Scientist: The starting design is a 65-residue minibinder: MTPSEILSKAKSNFGIEAEFEFIRKTKGPKSTEYLFRDTDGRELAIKYFPTKDPLREKIIPLWKN

Its target is an ASCH domain-containing protein from Pseudomonadota: MKKLHLVLAGRWYDKIAQGEKTSEYRECKPYWNDRLGRVAYDIGSGARYSVVFHRGYTARTMEFVIDDVFQTTAKNDLNLPRVWEIKLGTKIS

In silico complex, binder last:
């Protein structure tokens, strides 16, 4: 399974760990367009992906299946008109 | 979706600036690929993955070469 590694501030990390937050968002900028565009392409083509969240600069991690990656104009916690959305699936660890 | 429409969305969503000629459309089981060539002969393949939610867009450009 391919893995995407993301660092989260503790508050957002904890919300995901508790099931309160089921999607993660990123700006549609060149860095994320390159990384998340590839993930979206691979998932759409049948690949399995997971995300490994790191709690800040600590050794704490957790891993979720990525259900999908897409760009969206829906409301998001970045309050931006267009974002990448990483939709989380089953927690692996 | 027409080749012109898919190209316009990909350019806007990914900040692509170039002039393109449409070459061909290839429909697959999960996606449709639109192949373009720019004035320098570089090829851009745009993969369209349909969604049921109109607020979600999965239109992924890949430069070939």
């Amino acid at each position: 399974m391919k893995k995407l590694h993301l660092v989260l501030a503790g508050r957002w990390y904890d919300k995901i760990a508790q099931g309160e937050k089921t999607s993660e968002y990123r700006e549609c900028k060149p860095y994320w367009n390159d990384r998340l565009g590839r993930v979206a392409y691979d998932i759409g083509s049948g690949a399995r992906y997971s995300v490994v969240f790191h709690r800040g600069y600590t050794a704490r991690t957790m891993e979720f299946v990525i259900d999908d990656v897409f760009q969206t104009t829906a409301k998001n916690d970045l309050n931006l008109p267009r974002v990448w959305e990483i939709k989380l699936g089953t927690k692996i660890s | 979706m027409t080749p012109s429409e898919i190209l316009s969305k990909a350019k806007s969503n990914f900040g692509i600036e170039a002039e393109f000629e449409f070459i061909r459309k290839t429909k697959g089981p999960k996606s449709t690929e639109y192949l373009f060539r720019d004035t320098d002969g570089r090829e851009l393949a745009i993969k369209y993955f349909p969604t049921k939610d109109p607020l979600r867009e999965k239109i992924i450009p890949l430069w070939k070469n």

How do they sit together?

Colleague: The structures, and every verdict on whether binding rises, falls or holds, are computed rather than measured. The binder's fourth strand and the loop before it run alongside a target strand, with backbone hydrogen bonds from binder L55 and E57 to target Q71, T72 and T73. Binder R56 lies on target F70, while binder E57 and K58 form salt bridges with target R82 and D68, respectively.

Binder K47, F49, I60 and L62 gather around Y41 on a target helix. From the binder's first helix, N13 hydrogen-bonds to target R82, and F14 rests against target N33 and W84.

Scientist: Compare the binder mutant R56N with the starting design. Which is predicted to bind more tightly?

Colleague: The starting design, by a wide predicted margin. The mutant has no reliable placement on the target. Arginine's long side chain covers target F70, despite the like charge of target K87 nearby, and asparagine may be too short to do the same.

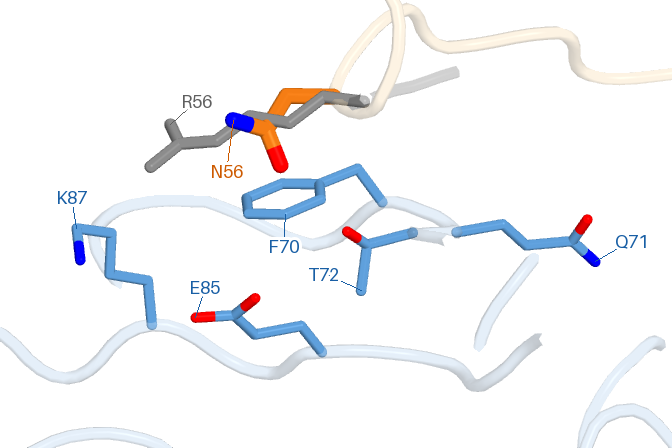
Binder R56N, overlaid on the earlier pose, with the old side chain gray, the new one orange, and target F70, Q71, T72, E85 and K87 blue. In every panel, a dashed line is a polar contact in that particular model; the description keeps to bonds found in a majority of the models.

Scientist: Would you expect F49W/L55I to bind less well than the starting design?

Colleague: No, better binding is expected, and both replacements carry forward. On the binder's third strand, W49 keeps phenylalanine's contacts with target Y41 and G44 and adds a hydrogen bond to the G44 backbone, which its ring NH makes possible. In the binder loop, I55 keeps leucine's backbone bonds and its contact with target A74. The new bond is a plausible cause, but neither replacement is tested alone.

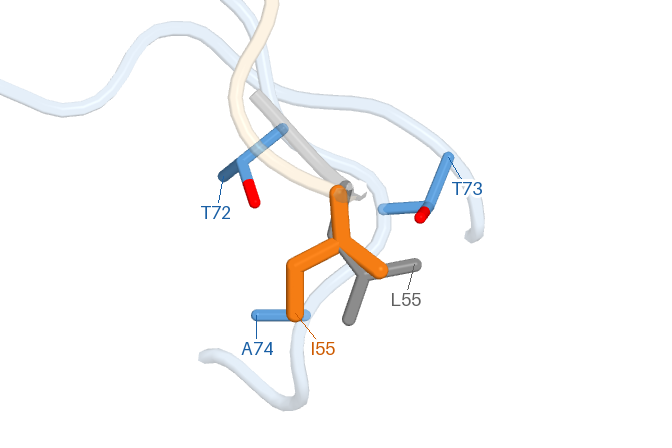
Binder L55I beside target T72, T73 and A74.

Scientist: Would R56H be expected to bind more weakly than the best design so far, or more strongly?

Colleague: Much more weakly, the prediction says. In the best design so far, binder R56 both lies on target F70 and pairs with target E85. Histidine is shorter and mostly neutral, so it probably cannot do both jobs, though the mutant's position is too uncertain to check.

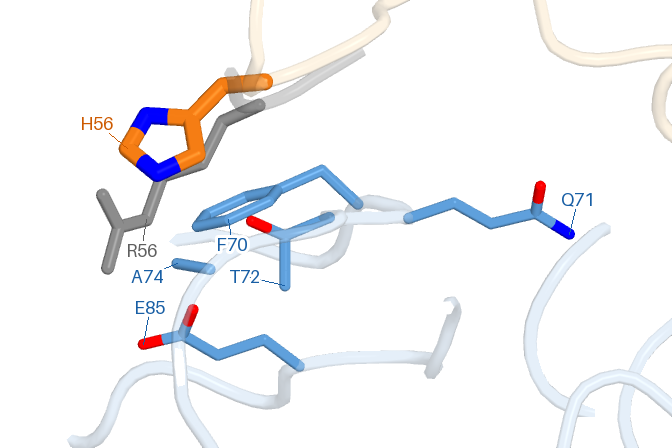
Binder R56H with target F70, Q71, T72, A74 and E85.

Scientist: Up, down or flat: binding after E57D/L62F?

Colleague: Predicted to go far down, with no dependable bound arrangement. Aspartate keeps the charge of binder E57 but may fall short of target R82. Farther along the fourth strand, phenylalanine may fit against target Y41 less well than L62 does. Either replacement could be responsible.

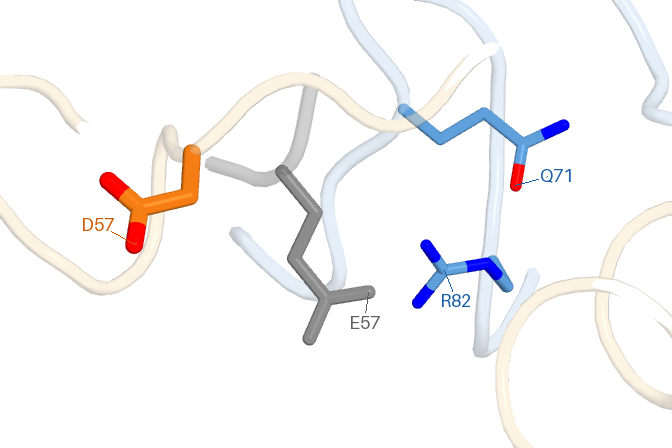
Binder E57D, overlaid on the earlier pose, near target Q71 and R82.

Scientist: Is N13L/K64R good or bad for binding?

Colleague: Very bad, as modelled, and the mutant finds no convincing seat. Leucine cannot make the side-chain hydrogen bond that binder N13 offers target R82. Binder K64, in a loop, only grazes target Y41, and arginine preserves its charge. That makes position 13 the likelier cause, without isolating it.

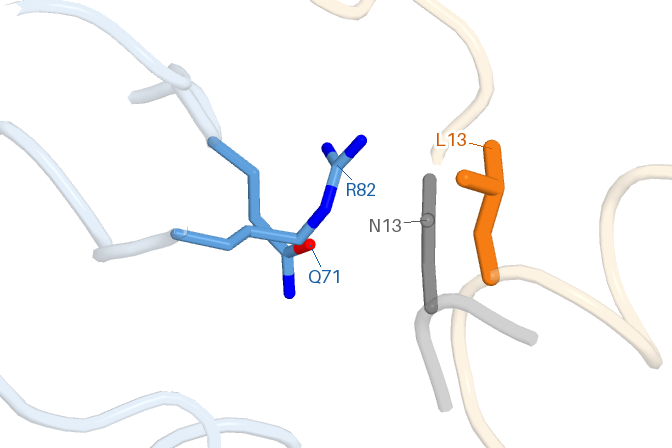
Binder N13L near target Q71 and R82.

Scientist: Which is predicted to bind more tightly, N13Q/I60V or the best design so far?

Colleague: The best design so far is predicted to be much tighter. Glutamine lengthens the amide facing target R82, while valine trims a fourth-strand side chain nestled among target G37, A40, Y41 and W84. The mutant cannot be placed with confidence, and this pair alone cannot separate the two effects.

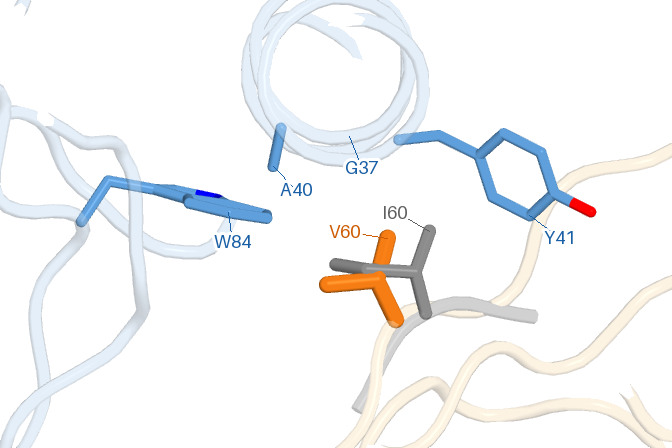
Binder I60V among target G37, A40, Y41 and W84.

Scientist: Is N13Q alone expected to bind less well than the best design so far?

Colleague: Yes, it is predicted to bind far more weakly, again without a trustworthy pose. Glutamine has the same amide that asparagine uses to bond to target R82, just one carbon farther out. That suggests the geometry here matters more than chemical resemblance.

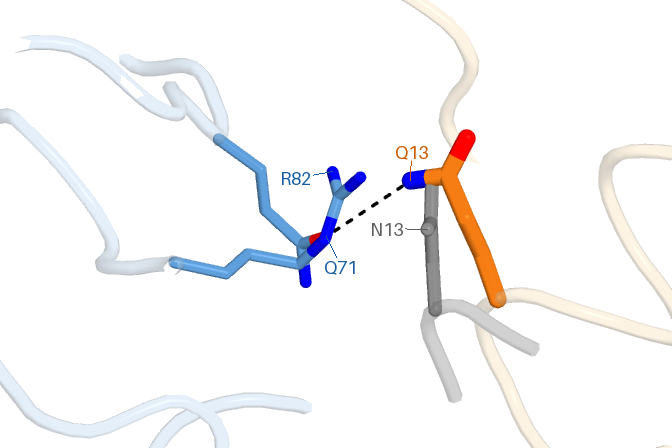
Binder N13Q beside target Q71 and R82.

Scientist: Would N13W be predicted to bind more weakly or more strongly?

Colleague: Probably neither. Predicted binding is roughly equal, so N13 stays. Tryptophan trades the hydrogen bond for packing against target C28, Q71, T72 and R82. Elsewhere, binder S12 gains a hydrogen bond to target R82, binder T51 meets target F70, and the backbone of binder I59 bonds to target Q71. Binder E57 loses its salt bridge to target R82. The gains and losses seem to cancel.

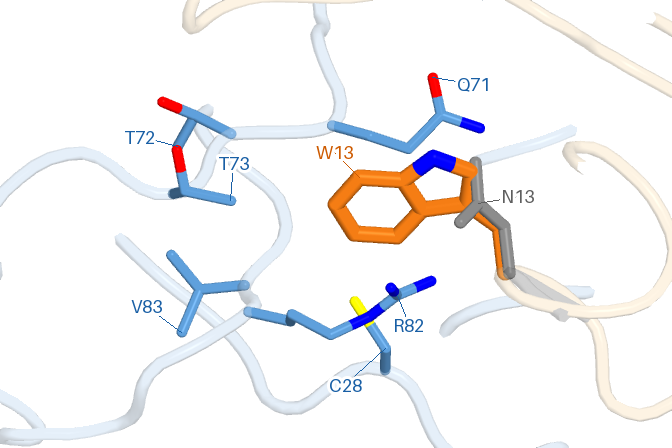
Binder N13W with target C28, Q71, T72, T73, R82 and V83.

Scientist: Does binding go up, go down or stay flat with I55D/E57K?

Colleague: It goes sharply down in the prediction, leaving no clear binding mode. Lysine puts a positive charge where binder E57 pairs with target R82, so repulsion is plausible. The short, charged aspartate may also sit poorly where binder I55 touches target A74. Their shares are unknown.

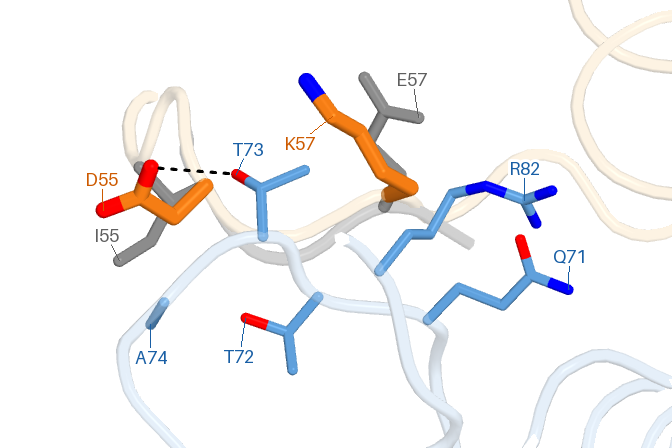
Binder I55D/E57K with target Q71, T72, T73, A74 and R82.

Scientist: Good or bad for binding: I55E?

Colleague: Good, by prediction, and E55 joins W49 in the best design so far. Glutamate retains the backbone bonds to target T72 and T73 and the contact with target A74, and there is a further hydrogen bond involving the backbone at target T73. Its carbon stem may preserve the packing while its polar end suits the edge of this target loop.

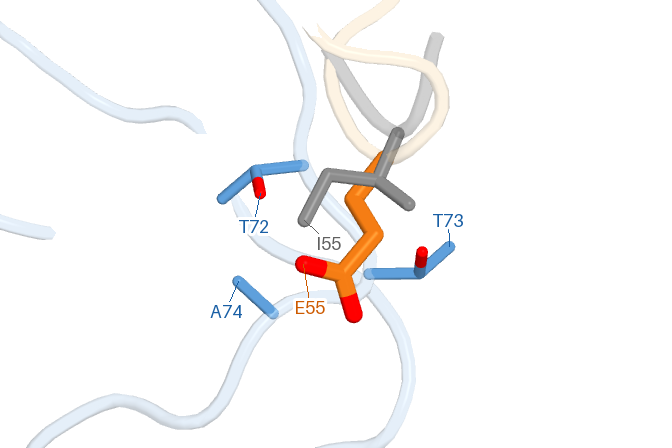
Binder I55E beside target T72, T73 and A74.

Scientist: Set F14W against the best design so far. Which is expected to hold the target more tightly?

Colleague: The best design so far, by a large computed margin. On the binder's first helix, W14 still meets target N33 and W84 and also reaches target Q71. Binder E33 gains a hydrogen bond to target Y41, but binder R56 loses its salt bridge to target E85. The larger ring may nudge the interface out of position, although the contacts do not readily explain so large a drop.

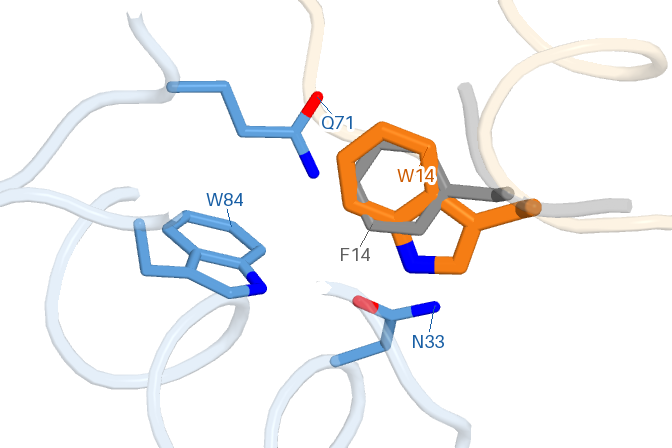
Binder F14W with target N33, Q71 and W84.

Scientist: Should we expect S12W/E55Y to bind less well?

Colleague: Yes, it is predicted to bind more weakly. Binder position 12, in the first helix, makes no lasting target contact as either serine or tryptophan. Binder Y55 lies against target T73 and A74 and keeps the backbone pairing, but lacks glutamate's additional bond to target T73. The bridge from binder R56 to target E85 also disappears. Those polar losses may outweigh the added packing, though an effect of W12 cannot be excluded.

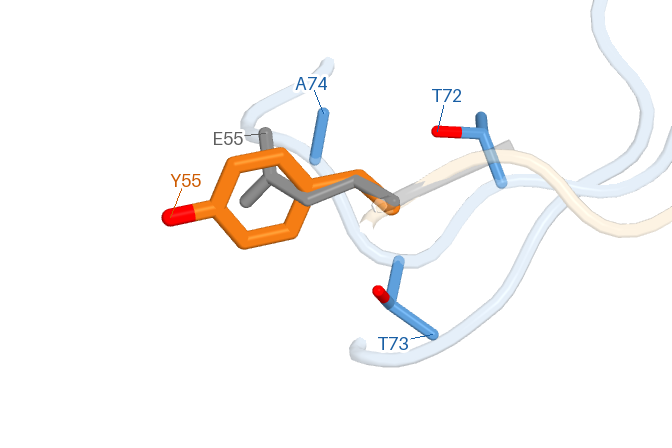
Binder E55Y beside target T72, T73 and A74.

Scientist: Would I60V by itself be expected to weaken or strengthen binding?

Colleague: It is predicted to weaken it greatly. Valine still touches target G37 and Y41 but no longer reaches target A40 or W84. Binder R56 loses its bridge to target E85, and binder K58 its bond to the target A40 backbone. New hydrogen bonds from binder E33 to target Y41 and binder K47 to target S45 apparently do not compensate. Isoleucine's extra carbon seems to help seat the whole strand.

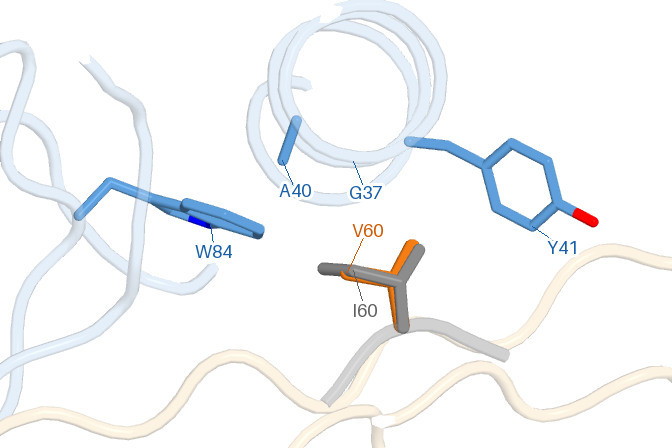
Binder I60V with target G37, A40, Y41 and W84.

Scientist: Up, down or flat after E55P?

Colleague: Far down, as computed, with no credible docking. Binder position 55 uses its backbone to hold target T72 and T73. Proline has no backbone NH and restricts the chain's shape, so it probably disrupts a pairing that leucine, isoleucine, glutamate and tyrosine all maintain.

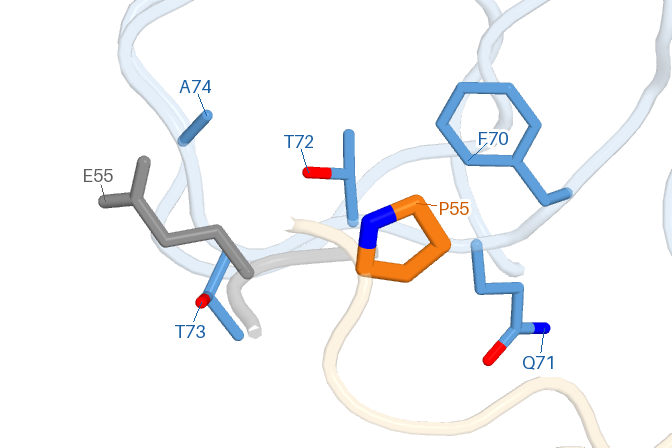
Binder E55P with target F70, Q71, T72, T73 and A74.

Scientist: And is F14T good or bad for binding?

Colleague: Very bad in the prediction, and where the mutant would sit is unclear. Small, polar threonine probably cannot replace a ring lying against target N33 and W84. Since tryptophan also fares poorly, this spot appears to favor something of phenylalanine's size and shape.

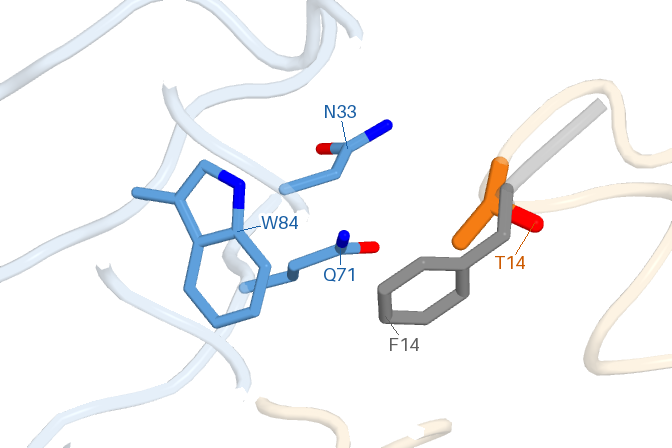
Binder F14T near target N33, Q71 and W84.

Scientist: Between E57N/K58R and the best design so far, which is predicted to bind more tightly?

Colleague: The best design so far, with a wide modelled gap. Binder E57 pairs backbone to backbone with target Q71, whereas N57 has no stable target contact. Binder R58 keeps the salt bridge to target D68, but loses lysine's packing against target A40 and D68 and its bond to the A40 backbone. Binder E55 also loses its bonds to target T72 and T73. The strand edge seems to peel away, and either replacement could start that.

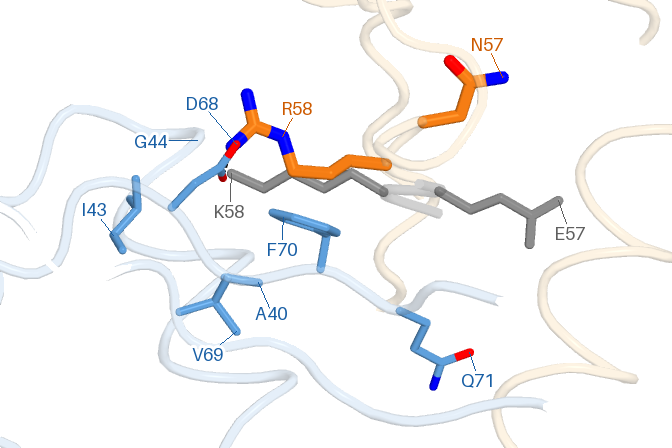
Binder E57N/K58R with target A40, I43, G44, D68, V69, F70 and Q71.

Scientist: Is E55I/R56A expected to bind less well?

Colleague: Yes, it is predicted to bind much less well, and no reliable complex emerges. Isoleucine undoes the gain at binder position 55, while alanine removes the side chain that covers target F70 and pairs with target E85. I55 supports a well-defined interface earlier, so R56A is the likelier suspect, though it is not tested alone.

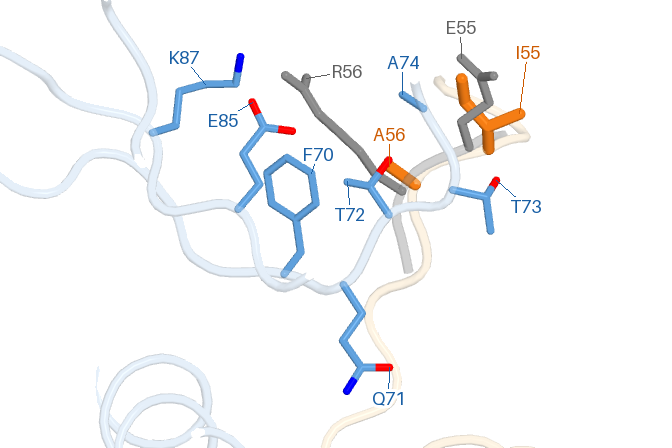
Binder E55I/R56A with target F70, Q71, T72, T73, A74, E85 and K87.

Scientist: Which design comes out best overall?

Colleague: The one carrying F49W/L55E relative to the start. It is predicted to bind better than the starting design, and its interface is modelled with confidence: MTPSEILSKAKSNFGIEAEFEFIRKTKGPKSTEYLFRDTDGRELAIKYWPTKDPEREKIIPLWKN

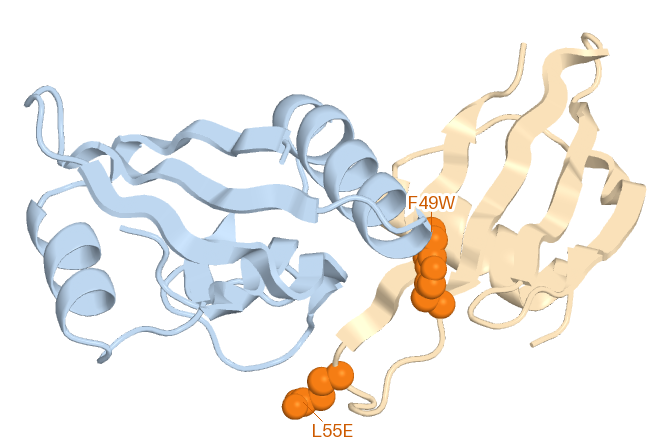
The whole final complex, with the target pale blue, the binder pale orange, and the changed binder side chains W49 and E55 as orange spheres.

Scientist: So what does this target want from a binder?

Colleague: The predictions favor backbone pairing along target Q71 to T73, supported by close packing on the helix around target Y41. Along the paired edge, they prefer glutamate at binder position 55 and a long, positive arginine at 56 for target F70 and E85. They also favor keeping binder E57 and K58, though those are only replaced in double mutants.

Against the helix, they favor isoleucine at binder position 60 and a ring that can donate a hydrogen bond at 49, with the caveat that W49 arrives alongside another replacement. Binder K47 and L62 complete that patch. Binder position 14 prefers phenylalanine against target N33 and W84. At binder position 13, asparagine and tryptophan fare alike, although N13 is not among the final design's steady contacts.

The predictions argue against proline at binder position 55, shorter side chains at 56, and either tryptophan or threonine at 14. They also warn against assuming that similar residues are safe: N13Q and I60V each differ by a single carbon, and each sharply lowers predicted binding.